# Minibinder mutations against a winged helix-turn-helix regulator

The target was a winged helix-turn-helix transcriptional regulator from Wenzhouxiangella sp. XN201.

Target sequence: MASVSTLATNGPVDKPEPREMARHAEQASGFLKLMANPHRLMILCHLLDNELSVSGLNSHLPLSQSALSQHLAVLRNAGLVQTRREQQTVFYSLASDQVSAIMSVLYQEFCQP

Starting binder sequence: SEEEFEFMIEALALGLAFYLALKERGKATKEDLKEFLRKGLKAAREAKNGSPEEIFKEFWKYV

Structure prediction before any mutation:
């Protein structure tokens, strides 16, 4: 029996309760605040649909190599970027489709030339 | 501005939180994440002088 009334799909059952939302929002905010550092945001913008070595990132950013490495460590430890080794070079990219989706939305607000 | 940036983070957190809650129920896809994030940003812009409560109220209209 297909009871596909719009009431069944649009009722309160289909939406999380506000307290459930608040719990997830706190966790999400903590995650997103790691992205919200100006230098880390610039790094993530350059990795959108892209993969760059540390030297490649450094050529685009007004950071010392040591500062860049520290930011990359924070991002990697938080699961925002991932690495791939090709011979002697380490390349960074966004860690997941979820991170990529977040950055795609943010790009319009912060990363446009 | 720094204050507008913080509001945008809270707005994105609402969109992400909504996605995660629905994903736990098996009712959200990756494409929905972008939509929910954009709805969060829209709510933050429309709430204007909003506290997190005002941003949440605007967001809730769109989901």
């Amino acid at each position: 029996m297909a009871s596909v009334s719009t009431l069944a799909t649009n009722g309160p059952v289909d939406k999380p309760e506000p307290r459930e939302m608040a719990r997830h929002a706190e966790q999400a905010s903590g995650f997103l605040k790691l992205m919200a550092n100006p230098h880390r945001l610039m790094i993530l913008c350059h990795l959108l649909d892209n993969e760059l070595s540390v030297s490649g990132l450094n050529s685009h950013l007004p950071l010392s190599q040591s500062a860049l490495s520290q930011h990359l460590a924070v991002l990697r430890n938080a699961g925002l970027v991932q690495t791939r080794r090709e011979q002697q070079t380490v390349f960074y990219s966004l860690a997941s489709d979820q991170v990529s989706a977040i950055m795609s939305v943010l790009y319009q607000e912060f990363c446009q030339p | 501005s720094e204050e507008e940036f913080e509001f945008m983070i809270e707005a994105l957190a609402l969109g992400l939180a909504f996605y995660l809650a629905l994903k736990e129920r098996g009712k959200a896809t990756k494409e929905d994440l972008k939509e929910f994030l954009r709805k969060g940003l829209k709510a933050a812009r429309e709430a204007k002088n909003g506290s997190p409560e005002e941003i949440f109220k605007e967001f809730w209209k769109y989901v």

All structures and binding effects described here were computed, not measured.

## Helix 1 and its neighbouring helices

As a result of mutating binder Leu16 to Pro, Glu24 to Asn and Leu33 to Val, predicted affinity fell sharply. In the baseline, initially the starting design, Leu16 lay against target Ala28 and Leu32, Leu33 against target Gln98 and Ala101, and Glu24 near the like-charged target Glu20. The mutant could not be placed reliably. Proline plausibly disrupted helix 1, although its effect was not isolated.

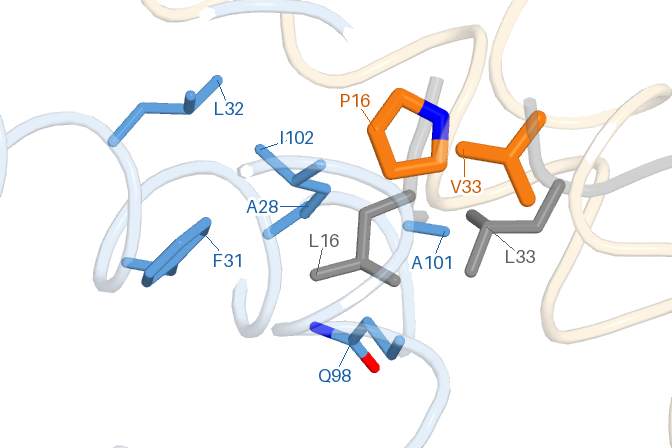
Leu16 to Pro and Leu33 to Val near target Ala28, Leu32, Gln98 and Ala101, with old side chains gray, new ones orange and target residues blue. The close-ups each come from a single predicted structure, whose polar contacts are dashed; only those that persist from model to model count as bonds in the text.

In the Phe56 to Tyr mutant, predicted binding was weaker than in the baseline. Phe56, on helix 3, had rested on target Pro18 and Met21. The new pose was uncertain, but this nonpolar patch may accommodate a hydroxyl poorly.

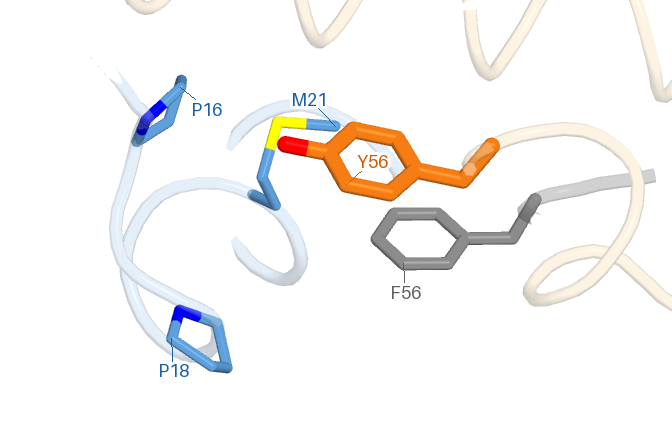
Phe56 to Tyr beside target Pro16, Pro18 and Met21.

Leu14 to Ile, Phe18 to Tyr and Leu22 to Met gave a binder predicted to be on par with the baseline. These conservative helix 1 mutations kept position 18 on target Pro16 and Met21, position 22 on target Pro16, and position 14 at the fringe. Binder Lys30 stopped packing against target Asp97. None of the mutations was retained.

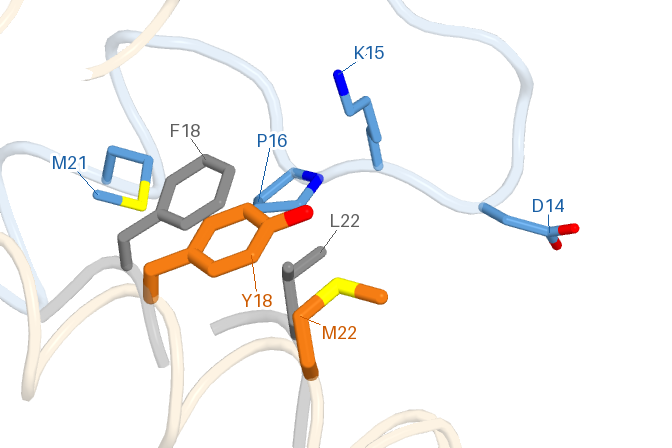
Phe18 to Tyr and Leu22 to Met near target Lys15, Pro16 and Met21.

With Phe18 to Ile, Lys34 to Leu and Phe56 to Tyr, the modelled association deteriorated. No dependable pose emerged to show what became of Phe18's contacts or those of Lys34, on helix 2, with target Ala101 and Val105. Tyr56, already unfavorable alone, might have sufficed to explain the loss.

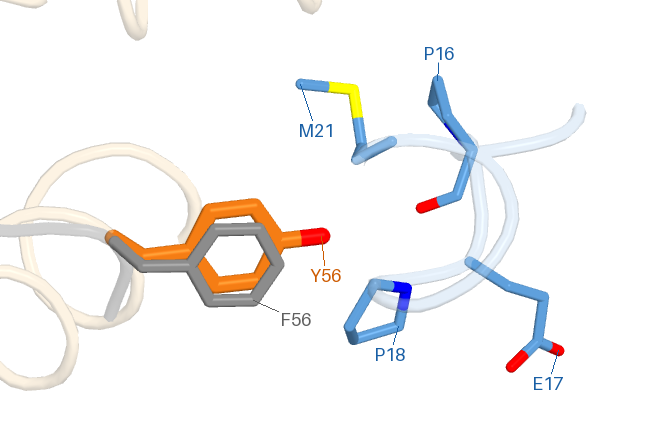
Phe56 to Tyr with target Pro16, Glu17, Pro18 and Met21.

## Along the target's C-terminal helix

The binder bearing Met8 to Val was predicted to engage the target about as tightly as the baseline did. Met8, on helix 1, reached target Glu109 and Phe110, whereas the shorter valine touched only Phe110. The extra reach appeared dispensable, and the baseline was unchanged.

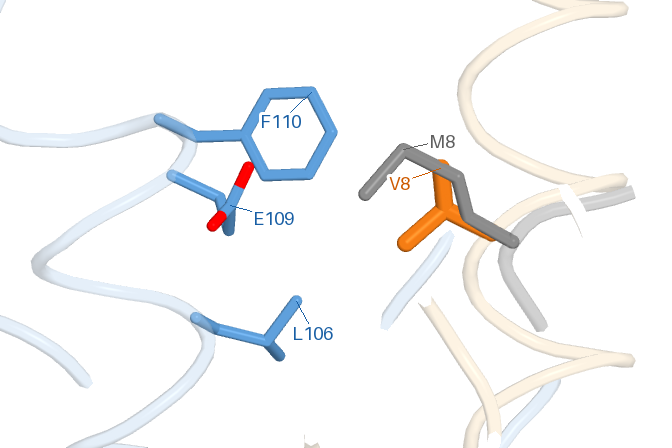
Met8 to Val near target Leu106, Glu109 and Phe110.

Versus the baseline, Arg45 to Lys bound about equally well in the model. Both residues formed a salt bridge from helix 2 to target Glu109, suggesting that either positive side chain could serve. Arg45 was kept.

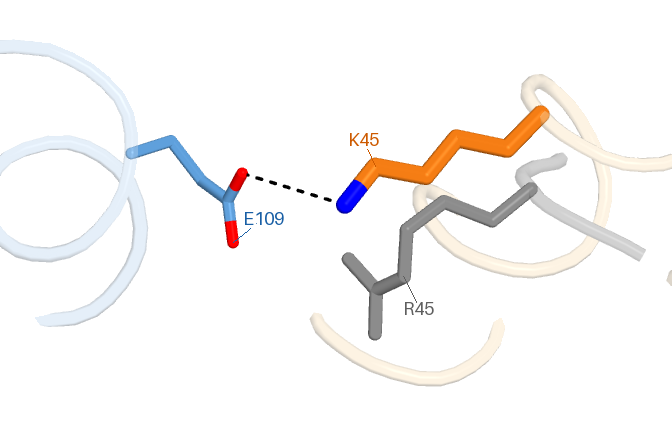
Arg45 to Lys opposite target Glu109.

Mutating Lys34 to Trp lowered predicted affinity. Lysine had packed against target Ala101 and Val105, as its flexible stem can do while leaving the charged tip in water. The mutant's placement was unresolved, so a poor fit of the rigid indole remained only a possible explanation.

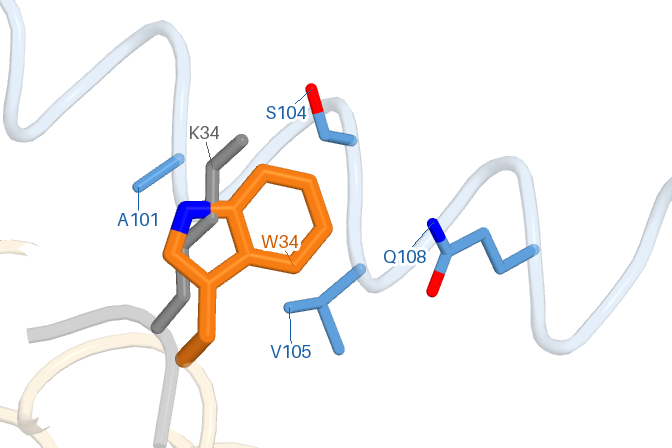
Lys34 to Trp near target Ala101, Ser104, Val105 and Gln108.

## The middle of helix 1 and the flanking contacts

In the Ala13 to Arg mutant, computed binding was about as strong as in the baseline. Arginine kept alanine's contacts with target Ala28 and Ser29 and also reached target Leu32. Binder Glu24 gained a salt bridge to target Arg23, binder Ala21 met target His24, and binder Met8 traded target Glu109 for Leu106. These additions brought no net benefit, and Ala13 stayed.

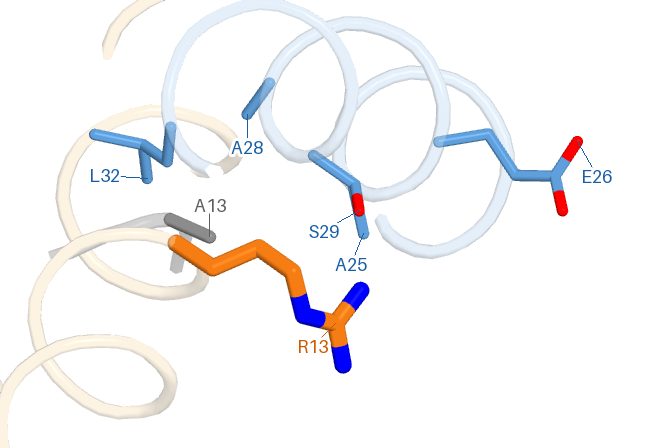
Ala13 to Arg beside target Ala28, Ser29 and Leu32.

Ile9 to Tyr, Ala13 to Trp and Arg25 to Asn made a likely poorer binder than the baseline, by prediction. Ile9 had contacted target Leu32 and Ala36, while Arg25 lay on target Pro16 and paired with target Glu20. Asparagine cannot form that salt bridge, and the two new rings may have crowded the interface, but no trustworthy pose was available to distinguish these causes.

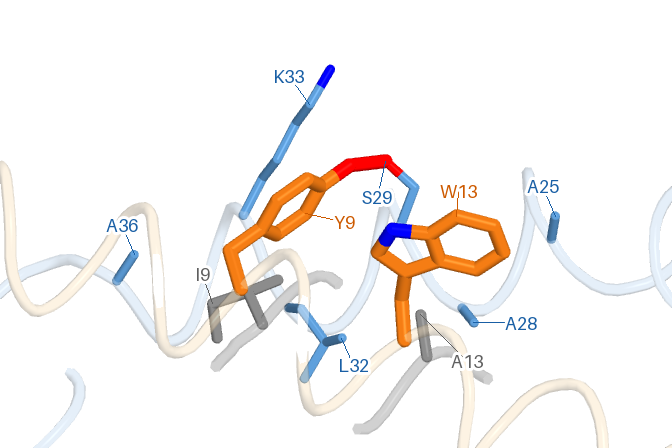
Ile9 to Tyr and Ala13 to Trp near target Ala28, Ser29, Leu32 and Ala36.

With Phe18 to Met, Arg25 to Tyr and Trp60 to Ile, the predicted association worsened. Phe18 and Arg25 had both covered target Pro16. Trp60, on helix 3, had touched target Lys15 and Met21 and made a backbone hydrogen bond to that lysine. The pose became uncertain, perhaps because one region lost ring packing and a salt bridge together.

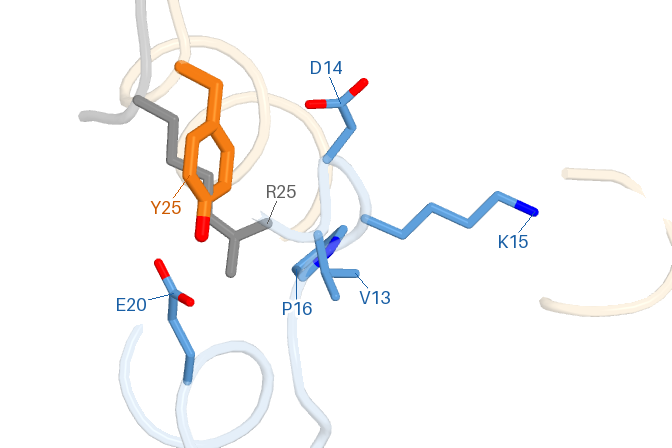
Arg25 to Tyr near target Val13, Lys15, Pro16 and Glu20.

The binder bearing Leu12 to Lys, Lys34 to Met and Val63 to Trp was predicted to engage the target far less tightly than the baseline did. Leu12 had packed against target Leu106, whereas the terminal Val63 only grazed target Lys15. A charge at the leucine pair was a plausible cause, but it was not tested separately and the mutant's pose was unreliable.

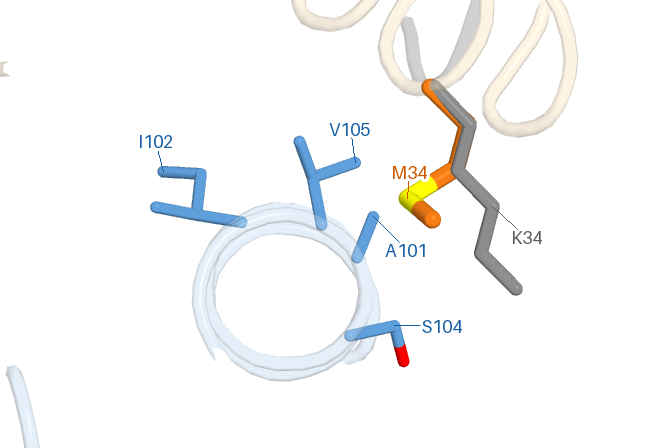
Lys34 to Met, overlaid on the earlier design's pose, near target Ala101, Ile102 and Val105.

Versus the baseline, Arg25 to Lys, Lys34 to Phe and Val63 to Lys bound worse in the model, again without a secure pose. Lys25 preserved the charge that had paired with target Glu20, while Lys63 added a positive charge near target Lys15. Phe34 echoed the unfavorable Trp34, though no single mutation could be blamed.

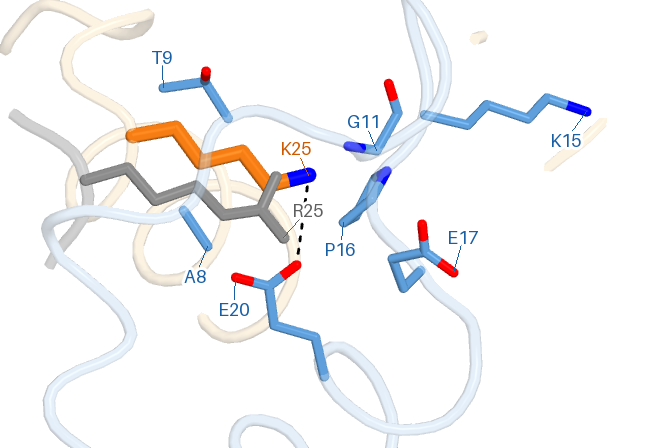
Arg25 to Lys near target Lys15, Pro16, Glu17 and Glu20.

## The N-terminal half of helix 1 and the end of helix 3

After mutation of Ile9 to Tyr alone, predicted affinity held. Tyrosine kept the contacts with target Leu32 and Ala36, added target Met35 and Leu106, and hydrogen-bonded to the Met35 backbone. It was not retained, but its tolerance pointed to Trp13, Asn25 or the combination as the source of the earlier loss.

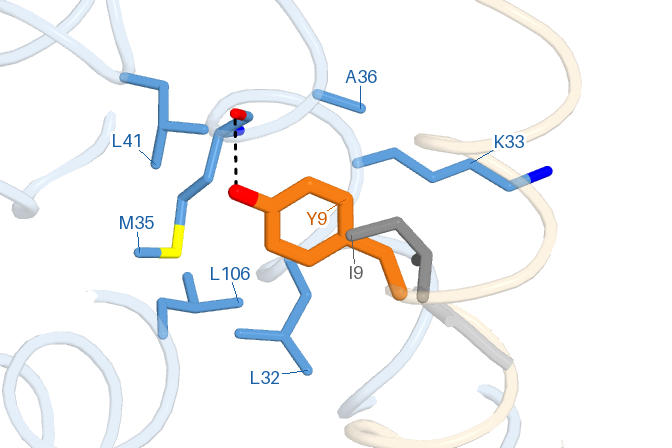
Ile9 to Tyr among target Leu32, Met35, Ala36 and Leu106.

In the mutant combining Phe5 to Met, Phe18 to Tyr and Leu20 to Trp, predicted binding was stronger than in the baseline. Leu20 had touched only target His24. Tryptophan extended across target His24, Gln27 and Ala28 and hydrogen-bonded to target Gln98, which binder Leu16 now also contacted. Met5 kept target Leu41 and Phe110 but lost Ala36 in this model, and Tyr18 preserved Phe18's contacts. The indole's broad face and polar NH offered a plausible explanation, although Trp20 was never tested alone. This mutant became the baseline.

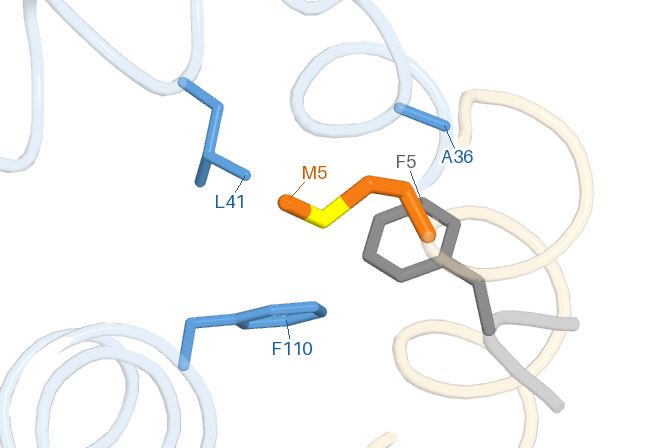
Phe5 to Met near target Ala36, Leu41 and Phe110.

Met8 to Val, Leu22 to Met and Trp60 to Met yielded a binder predicted to be better than this new baseline. Val8 again touched only target Phe110, and position 22 remained marginal. Met60 gave up tryptophan's packing on target Lys15, Pro16 and Met21, merely brushing Lys15, and the backbone hydrogen bond to that lysine passed from binder position 60 to Val63. Binder Glu24 lost a hydrogen bond to target His24. These contacts did not readily explain the gain. All three mutations were carried forward.

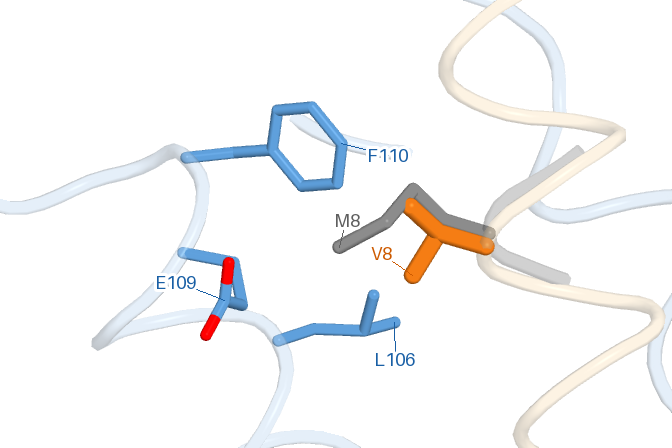
Met8 to Val beside target Leu106, Glu109 and Phe110.

With Tyr62 to Leu, the computed association improved, and the mutation joined the baseline. Neither side chain, near the end of helix 3, made a persistent target contact. Binder Ala17 gained packing against target Met21, so the effect may have been indirect, through the seating of the helices.

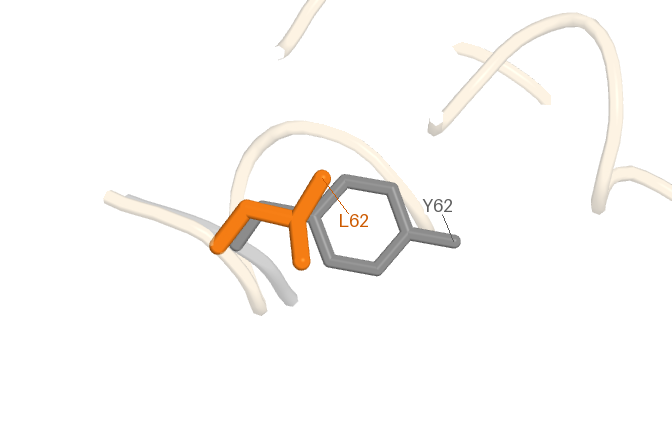
Tyr62 to Leu, with no target residue near enough to be drawn.

The binder bearing Met5 to Phe, Leu41 to Val and Phe56 to Tyr was predicted to engage the target less tightly than the baseline did. Position 5 exchanged target Pro38 for Met35 and Leu106, and binder Val41 packed on target Glu109, which leucine had only skimmed. Tyr56 kept target Met21 but lost Pro18. Binder Ala17's contact with target Met21 and Val63's backbone hydrogen bond also disappeared. The loss was consistent with Tyr56's effect alone, though the other mutations may have contributed.

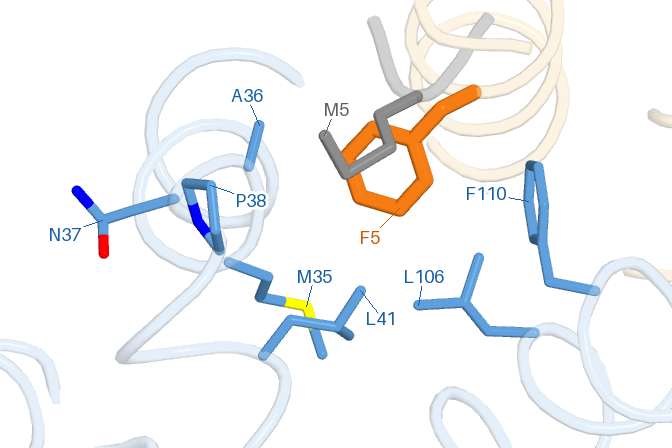
Met5 to Phe among target Met35, Ala36, Pro38, Leu41, Leu106 and Phe110.

## The whole interface

The best design carried Phe5 to Met, Met8 to Val, Phe18 to Tyr, Leu20 to Trp, Leu22 to Met, Trp60 to Met and Tyr62 to Leu. It had a confidently modelled interface and was predicted to bind far better than the starting design.

Final binder sequence: SEEEMEFVIEALALGLAYYWAMKERGKATKEDLKEFLRKGLKAAREAKNGSPEEIFKEFMKLV

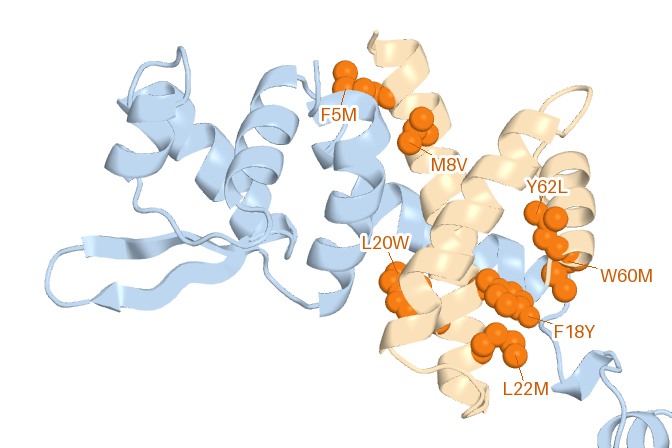
The final complex, with the target pale blue, the binder pale orange and side chains differing from the start as orange spheres.

The predictions favored a largely nonpolar helix 1 face, with binder Met5, Val8, Ile9, Leu12 and Leu16 covering target Leu32, Ala36, Leu41, Leu106 and Phe110. The best design placed Trp20 against target His24 and Gln98, and Tyr18 and Phe56 over the patch formed by target Pro16, Pro18 and Met21. Binder Leu33, Lys34 and Leu37 followed target Ala101, Ile102 and Val105. Positive side chains at binder positions 25, 30 and 45 paired with target Glu20, Asp97 and Glu109, respectively. Binder positions 8, 9, 13 and 45 tolerated the single mutations tried, and leucine was preferred to tyrosine at 62.

The predictions argued most directly against binder Tyr56 and Trp34. Evidence from combined mutations also weighed against replacing Arg25 or Lys34, introducing proline at 16, or placing lysine at 12. Extra contacts alone did not reliably improve predicted binding.